Shaping a nanobody against ribosomal protein uS10

The target was uS10 from Synechococcus sp., a protein of the small ribosomal subunit. Its site combined the acidic face of a helix with neighbouring strands and loops that offered hydrophobic side chains and exposed backbone.

The target sequence was: MSTAIAQQKIRIRLKAFDRRMLDLSCDKIIETADNTAATAIGPIPLPTKRKIYCVLRSPHVDKDSREHFETRTHRRIIDIYSPSAKTIDALMKLDLPSGVDIEVKL

The starting nanobody sequence was: EVQLLESGGGEVQPGGSLRLSCAASGFTLSSYNMHWYRQAPGKQREWVSTIEPGGETFYAESVKGRFTISRDNAKNTLYLQMSSLRAEDTAVYYCARLAYSDGGGPVWGQGTLVTVKP

Here is the predicted structure of the unmutated complex.
């Protein structure tokens, strides 16, 4: 346990194509923080990132025969205040669904 | 048994005020982080506010300055004072204790509906 950095905030950024899996992951993180005497704020939604692809249907068609595909990346932020070493350990051990990308910022 | 029971919802005009109550039983409310969430039709549940055992409060940016979370430890009751209500605040509001206790895991209330109509 470290008390050298009192009142430290951890920001967790979550991204996923599947909104349902993203929300389940957020729920697990908040429960984990509450169970380890930390305070989780959120989830706070961020703008959905859209990416549009243009692909050819065959190697010999012109550009007017292209198909368009769209992907959407849903994003959330959770801020955790006063996390302990127990909090960090529990978060690192969470069993989250595949396809959910998590980035921890100190 | 551990329970949360919300009340105080209703219809209100834009700019109006309401106070939501959440009566807790089976546990001491002030020993846990307590949360308010809301869910509008067709949308996902959204965090609104949190109060810590020590009394520090947190708010979503969309409600900051308009909503106040508080509690009355003698009555074991959580409150959400809502003011300057807008159409976007229309939702079912839930209180929650998400930490585990002797009485089991996370506890949610049944919700109370707030409708902001012109």
């Amino acid at each position: 346990m470290s008390t050298a950095i009192a009142q430290q905030k951890i920001r967790i950024r979550l991204k996923a194509f599947d909104r349902r899996m993203l929300d389940l992951s957020c729920d697990k993180i908040i429960e984990t923080a509450d169970n380890t005497a930390a305070t989780a704020i959120g989830p706070i939604p961020l703008p959905t990132k859209r990416k549009i692809y243009c692909v050819l249907r065959s190697p010999h068609v012109d550009k007017d025969s292209r198909e368009h595909f769209e992907t959407r990346t849903h994003r959330r932020i959770i801020d955790i205040y006063s996390p302990s070493a127990k909090t960090i350990d529990a978060l690192m051990k969470l069993d989250l669904p595949s396809g959910v990308d998590i980035e921890v910022k100190l | 048994e551990v329970q949360l029971l919300e009340s105080g919802g209703g219809e209100v005009q834009p700019g109006g005020s309401l106070r939501l109550s959440c009566a807790a039983s089976g546990f001491t409310l002030s020993s846990y982080n307590m949360h308010w969430y809301r869910q509008a039709p067709g949308k996902q549940r959204e965090w609104v506010s949190t109060i810590e055992p020590g009394g520090e409060t947190f708010y979503a940016e969309s409600v900051k300055g308009r909503f106040t979370i508080s509690r009355d430890n003698a009555k074991n009751t959580l409150y959400l004072q809502m003011s300057s209500l807008r159409a976007e605040d229309t939702a079912v509001y839930y209180c929650a204790r998400l930490a585990y206790s002797d009485g089991g895991g996370p506890v949610w209330g049944q919700g109370t509906l707030v409708t902001v109509k012109p």

All structures and binding outcomes here were predicted by computer, and none was measured. Residues were numbered sequentially along each chain, with no antibody scheme. A script chose the nanobody replacements, and each candidate was built from and compared with the incumbent, the best design so far.

In the starting model, Asn33 and His35 of the binder's first complementarity-determining region (CDR1) hydrogen bonded to target Asp34. Glu52 and Phe58 of CDR2 lay against the strands around target Thr39, while Ala99, Tyr100 and Pro106 of CDR3 met the helix. From the framework, Tyr37 hydrogen bonded to the backbone of target Gly42, Gln44 bonded to target Arg76, and Trp47 covered target Ile41 and Gly42.

The first candidate combined Asn33Met, Phe58Ser and Tyr100Leu, and the predicted outcome for engagement of the target was a loss. Methionine could not reproduce the hydrogen bonds from Asn33 to target Asp34 and the Ala38 backbone, and serine lacked the ring that had rested on target Thr39, Ile41 and Tyr81. Tyr100 had lain against target Asn35. The candidate could not be placed reliably, so these likely costs were inferred from the old contacts.

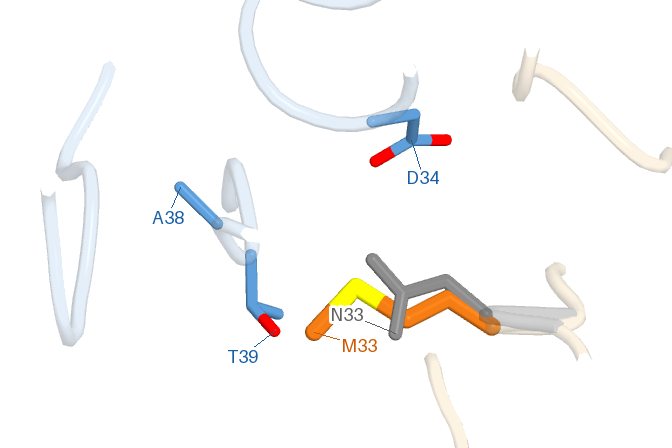
Asn33Met overlaid on the earlier pose, with the old side chain gray, the new one orange and target Asp34, Ala38 and Thr39 blue. Each close-up shows one of several predicted models, with close polar atoms joined by dashes; the discussion ignores those that don't recur across predictions.

With Glu52Thr, Phe58Pro, Leu98Lys and Pro106Lys, predicted binding deteriorated relative to the incumbent. Leu98 had grazed the helix and Pro106 had rested on target Glu31, so lysines there might have complemented the acidic surface. No dependable arrangement emerged, however. Proline may have distorted CDR2 while removing its aromatic packing, but no single replacement could be blamed.

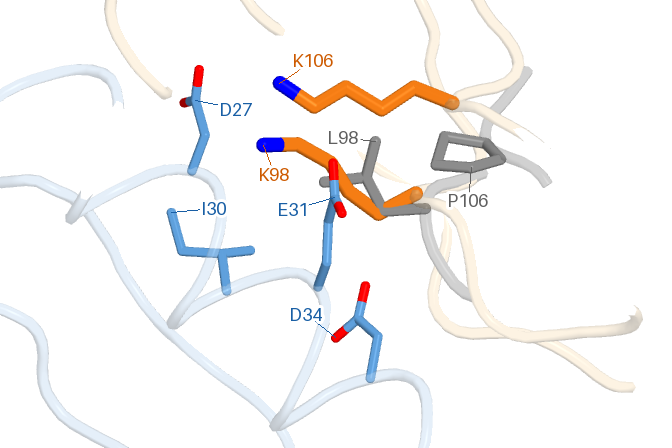
Leu98Lys and Pro106Lys overlaid on the earlier pose, near target Asp27, Ile30, Glu31 and Asp34.

Computed against the incumbent, Phe58Tyr was positive for binding and was carried forward. Tyrosine packed against target Thr39, Ile41 and Tyr81 just as phenylalanine had, so the contacts did not explain the gain. Its hydroxyl may have suited a partly exposed patch while the ring preserved the fit.

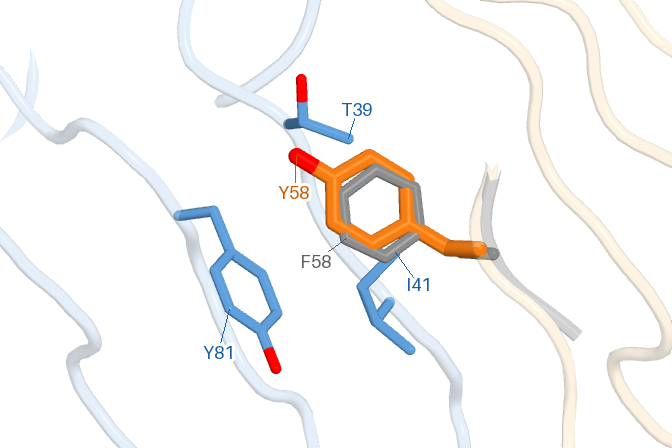
Phe58Tyr with target Thr39, Ile41 and Tyr81.

The predicted outcome of Asn33Tyr, His35Phe and Leu98Asn was a large loss of engagement. The CDR1 side chains that had hydrogen bonded to target Asp34 gave way to larger aromatic ones, and the leucine now resting on target Ile30 became polar. No trustworthy pose was found, though the exchange plausibly mismatched both the charged and the hydrophobic parts of the helix.

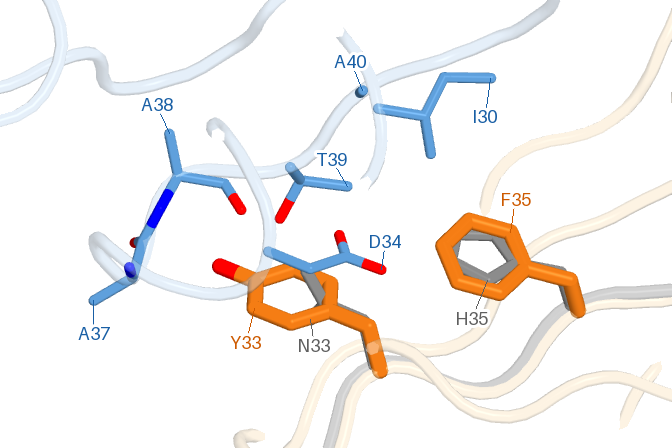
Asn33Tyr and His35Phe overlaid on the earlier pose, near target Ile30, Asp34 and Ala38.

Under Asn33Tyr, Leu98Ser, Ala99Asp and Tyr100His, modelled binding weakened. The replaced residues had met the target at Ile30, Asp34, Asn35 and Ala38, and their successors' contacts were uncertain. Because Ala99 had packed directly against target Asp34, an aspartate there may have added charge repulsion to the loss of the Asn33 hydrogen bonds.

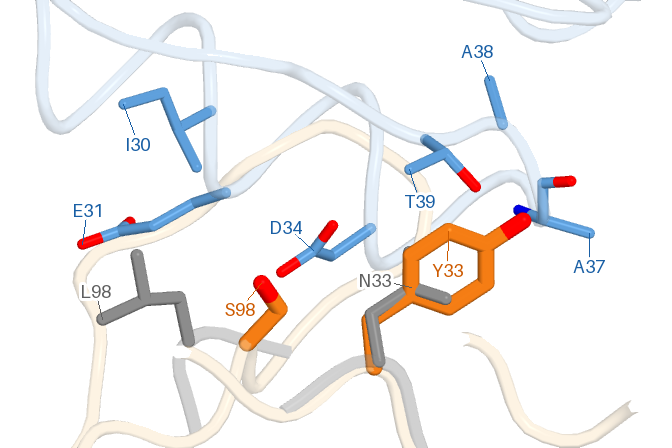
Asn33Tyr and Leu98Ser overlaid on the earlier pose, near target Ile30, Glu31, Asp34 and Ala38.

Glu56Phe, Leu98Tyr, Ala99Lys and Tyr100Arg together were computed to be positive for binding, and all passed into the new incumbent. Where leucine had packed only against target Ile30, Tyr98 extended across target Asp27, Ile30, Glu31 and Asp34 and hydrogen bonded to Asp27. Lys99 kept the packing against target Asp34. Arg100 retained the backbone hydrogen bond to target Asn35 and added a salt bridge to target Glu31. Binder position 56 made no lasting contact before or after. Broader coverage and complementary charge on the helix offered a likely explanation, although the credit could not be divided.

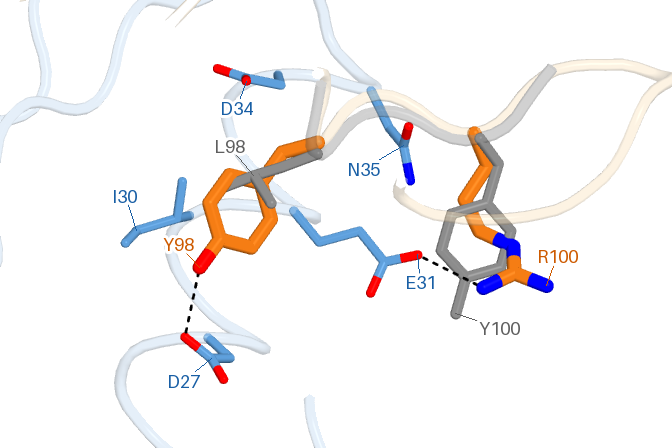
Leu98Tyr and Tyr100Arg with target Asp27, Ile30, Glu31, Asp34 and Asn35.

For Gly54Glu alone, the predicted outcome was a large loss. This CDR2 glycine had no persistent contact with the target, and the candidate had no reliable pose, so the contacts gave no explanation. An effect on the loop, through its shape or the charge of nearby binder Glu52, remained a conjecture.

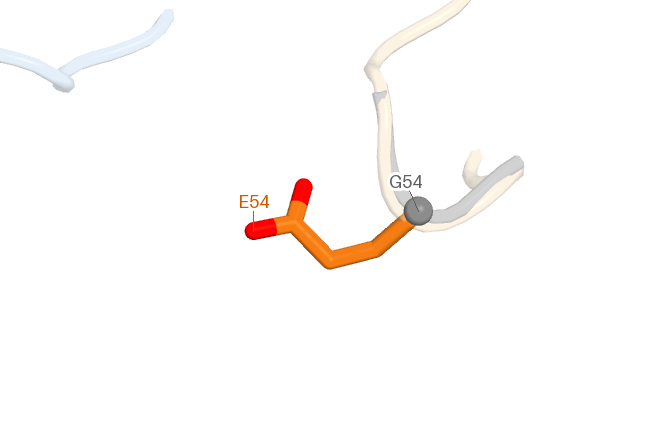
Gly54Glu overlaid on the earlier pose, with no target residue close enough to draw.

With Asn33Val, Tyr58Arg and Tyr98Gly, predicted binding deteriorated sharply. Valine had no side-chain donor for target Asp34, arginine put a charge where a ring had met target Ile41 and Tyr81, and glycine removed the side chain spanning the helix. The complex could not be modelled with confidence, perhaps because helix and strand contacts were disturbed at once.

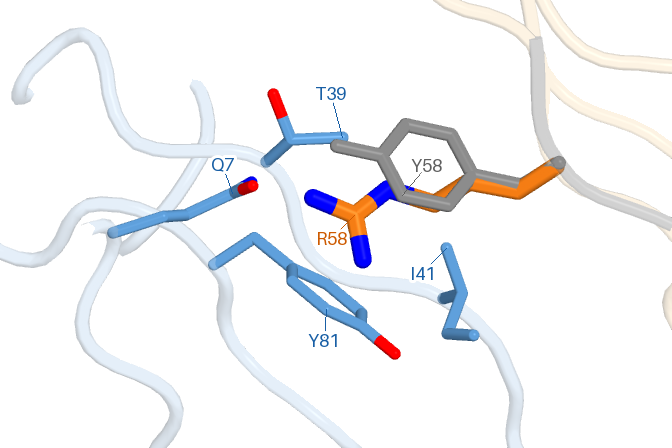
Tyr58Arg overlaid on the earlier pose, near target Thr39, Ile41 and Tyr81.

Computed against the incumbent, Glu52Leu was strongly negative for binding. Glutamate had both packed against and hydrogen bonded to target Thr39. The placement of leucine was uncertain, but a bulky side chain with no polar group probably made a poor neighbour for the threonine hydroxyl.

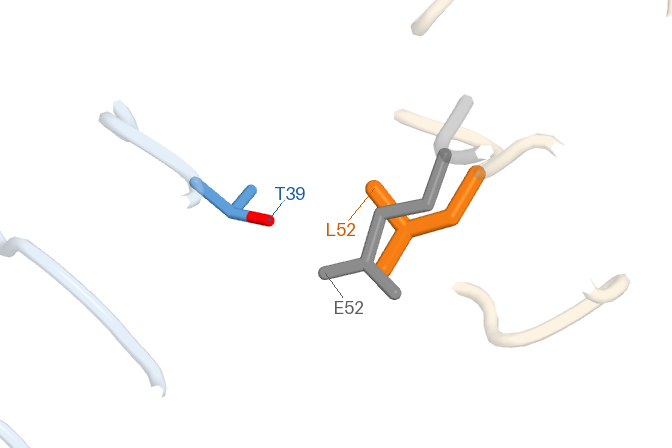
Glu52Leu with target Thr39.

The predicted outcome of Glu52Ser for engagement was an improvement, and this candidate became the incumbent. Serine gave up the glutamate's hydrogen bond and only brushed target Thr39, while binder Asn33 gained a hydrogen bond to that threonine. A small polar residue may have left room for its neighbour to approach.

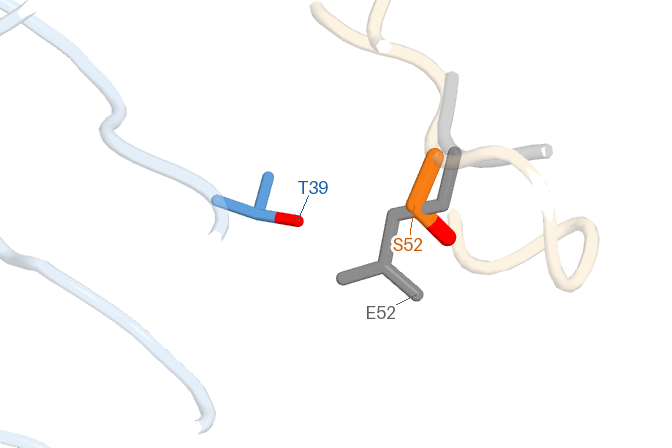
Glu52Ser with target Thr39.

After Arg100Pro, modelled binding fell far below that of the incumbent. Arginine had supplied a salt bridge to target Glu31 and a backbone hydrogen bond to target Asn35. Proline lacked both the charge and a backbone amide hydrogen, and could also have bent CDR3, but no credible pose was available to distinguish these effects.

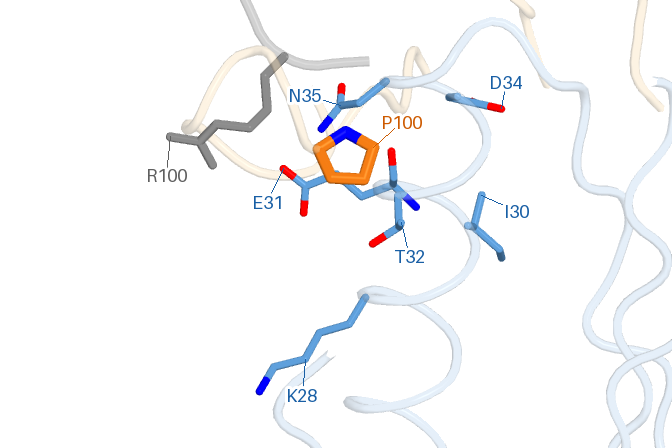
Arg100Pro overlaid on the earlier pose, near target Glu31, Asp34 and Asn35.

His35Phe was computed to be roughly flat for binding, and the incumbent stood. Phenylalanine exchanged the hydrogen bond to target Asp34 for packing against target Ile30. Binder Asn33, Tyr98 and Lys99 ceased to pack against that aspartate, while binder Arg100 gained a salt bridge to it. The gains and losses appeared to cancel.

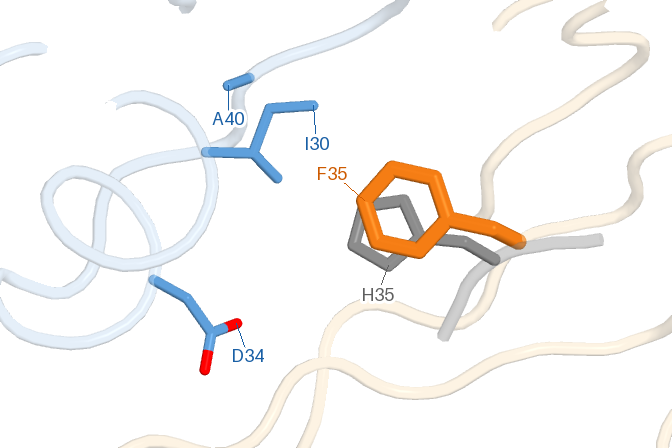
His35Phe with target Ile30, Asp34 and Ala40.

For Ser52Gly, the predicted outcome was a loss of engagement. The light contact between serine and target Thr39 disappeared, and glycine made no stable contact in its place. Smallness alone therefore seemed insufficient, and serine may have contributed through its hydroxyl or by restraining the loop.

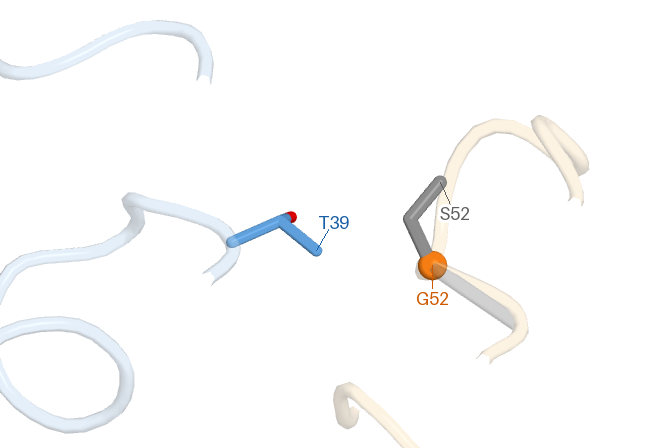
Ser52Gly with target Thr39.

With Asn33Tyr, His35Asp, Lys99Tyr and Arg100Gln, predicted binding deteriorated greatly. The candidate removed positive charge from beside target Glu31 and Asp34, put an acid where histidine had bonded to that aspartate, and replaced the asparagine linking target Asp34, Ala38 and Thr39. Its pose was unresolved, but a poorer electrostatic match to the helix was a reasonable inference.

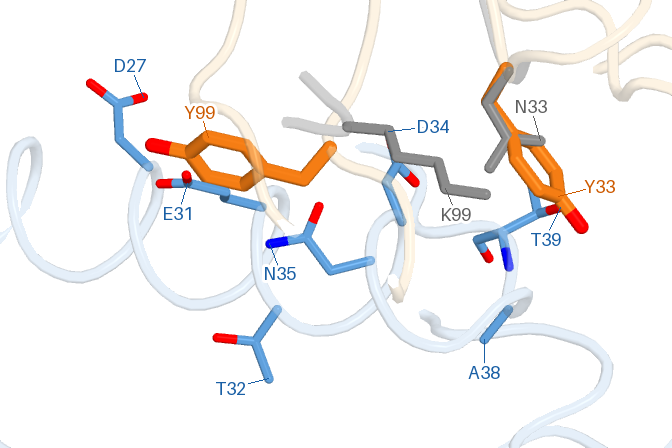
Asn33Tyr and Lys99Tyr overlaid on the earlier pose, near target Glu31, Asp34, Asn35 and Thr39.

Computed against the incumbent, Tyr32Val, Pro53Leu and Gly54Glu were positive for binding and were all retained. None of these CDR1 and CDR2 positions touched the target consistently before or after, and binder Asn33 lost its hydrogen bond and packing with target Thr39, so the contacts did not account for the gain. Gly54Glu alone had earlier brought a large predicted loss. Its effect apparently depended on its binder neighbours, which now included Val32, Ser52 and Leu53.

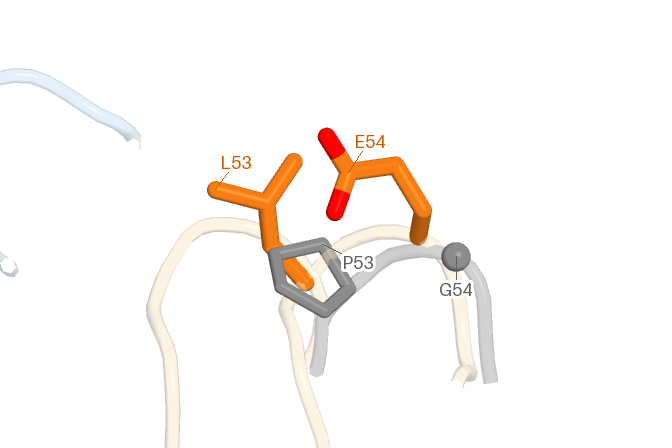
Gly54Glu and Pro53Leu, with no target residue close enough to draw.

The predicted outcome of His35Asn, Tyr98Leu and Pro106His was a large loss. Leucine could not keep the tyrosine's hydrogen bond to target Asp27 and had previously covered less of the helix. Asparagine may have been too short to reach target Asp34 as histidine had, whereas Pro106 had only skimmed target Glu31. Without a secure pose, these readings stayed tentative.

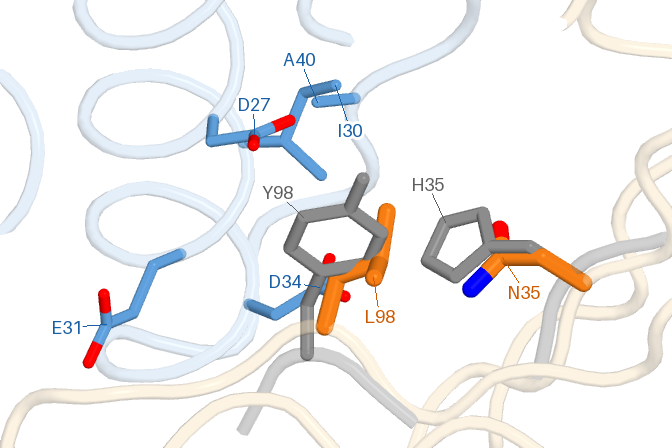
Tyr98Leu and His35Asn overlaid on the earlier pose, near target Asp27, Ile30, Glu31 and Asp34.

Under His35Asn, Tyr58Leu and Tyr98Lys, modelled binding dropped steeply. The candidate surrendered the histidine bonded to target Asp34 and the tyrosine rings lying on the strands and the helix, and it found no convincing placement. Positive charge near the acidic helix was apparently not enough to offset those changes.

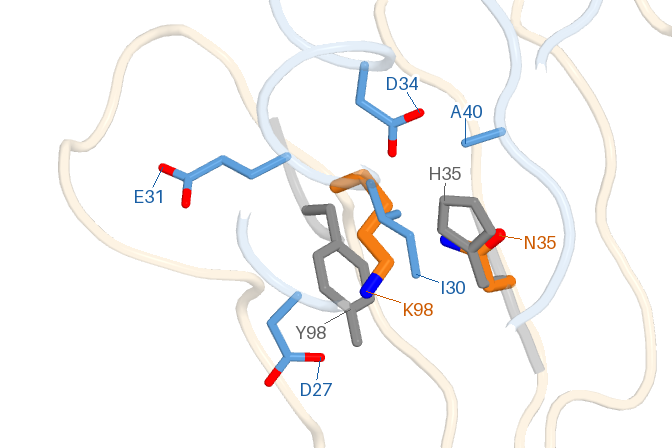
Tyr98Lys and His35Asn overlaid on the earlier pose, near target Asp27, Ile30, Glu31 and Asp34.

His35Phe, now made in the incumbent carrying Val32, Leu53 and Glu54, was computed to be negative for binding and was not kept. The ring packed against target Ile30 and Asp34, but the hydrogen bond to the aspartate was gone, and binder Lys99 lost its packing against target Asn35. No new salt bridge appeared this time, which may explain why a previously neutral replacement carried a cost.

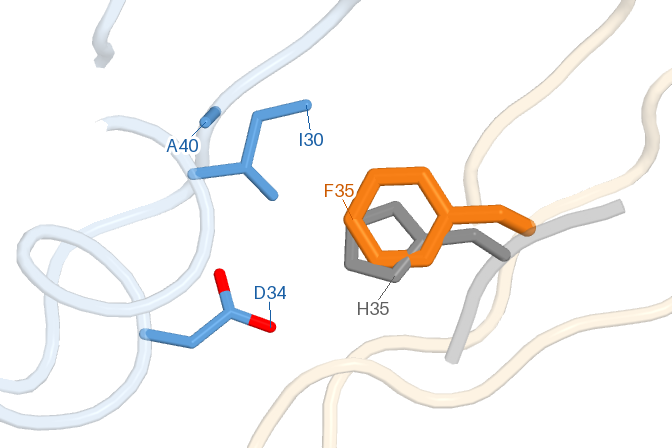
His35Phe with target Ile30, Asp34 and Ala40.

The best design overall was thus the fifteenth candidate, which had accumulated Tyr32Val, Glu52Ser, Pro53Leu, Gly54Glu, Glu56Phe, Phe58Tyr, Leu98Tyr, Ala99Lys and Tyr100Arg. Its predicted binding was far better than that of the starting nanobody, although confidence in its modelled interface was moderate.

Its sequence was: EVQLLESGGGEVQPGGSLRLSCAASGFTLSSVNMHWYRQAPGKQREWVSTISLEGFTYYAESVKGRFTISRDNAKNTLYLQMSSLRAEDTAVYYCARYKRSDGGGPVWGQGTLVTVKP

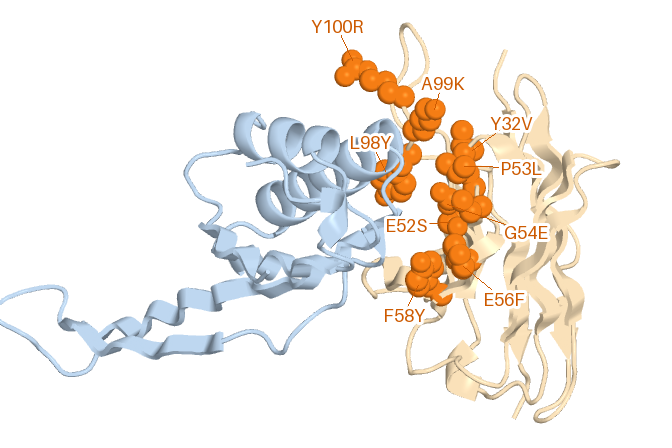
The whole final complex, with the target pale blue, the binder pale orange and side chains that differ from the start as orange spheres.

Taken together, the predictions favoured a binder that met the target's acidic helix with hydrogen bond donors, an aromatic ring and positive charge. In CDR3, this meant Tyr98 lying along the helix and bonding to target Asp27, Lys99 against target Asp34 and Asn35, and Arg100 paired with target Glu31, although these residues arrived as a group. In CDR1, Asn33 and His35 supplied polar partners for target Asp34. Every candidate lacking Asn33 fared worse, though that position was never changed alone, and phenylalanine at binder position 35 was neutral at best.

On the strands, the predictions favoured Tyr58 over target Thr39, Ile41 and Tyr81, with the small polar Ser52 beside the threonine. The framework contacts of Tyr37, Gln44 and Trp47 persisted but were never tested. The predictions argued against leucine or glycine at binder position 52, proline at 100, and combinations that stripped the rings from 58 or 98 or brought acids toward target Asp34. They also suggested judging loop residues outside the interface, such as binder position 54, together with their neighbours.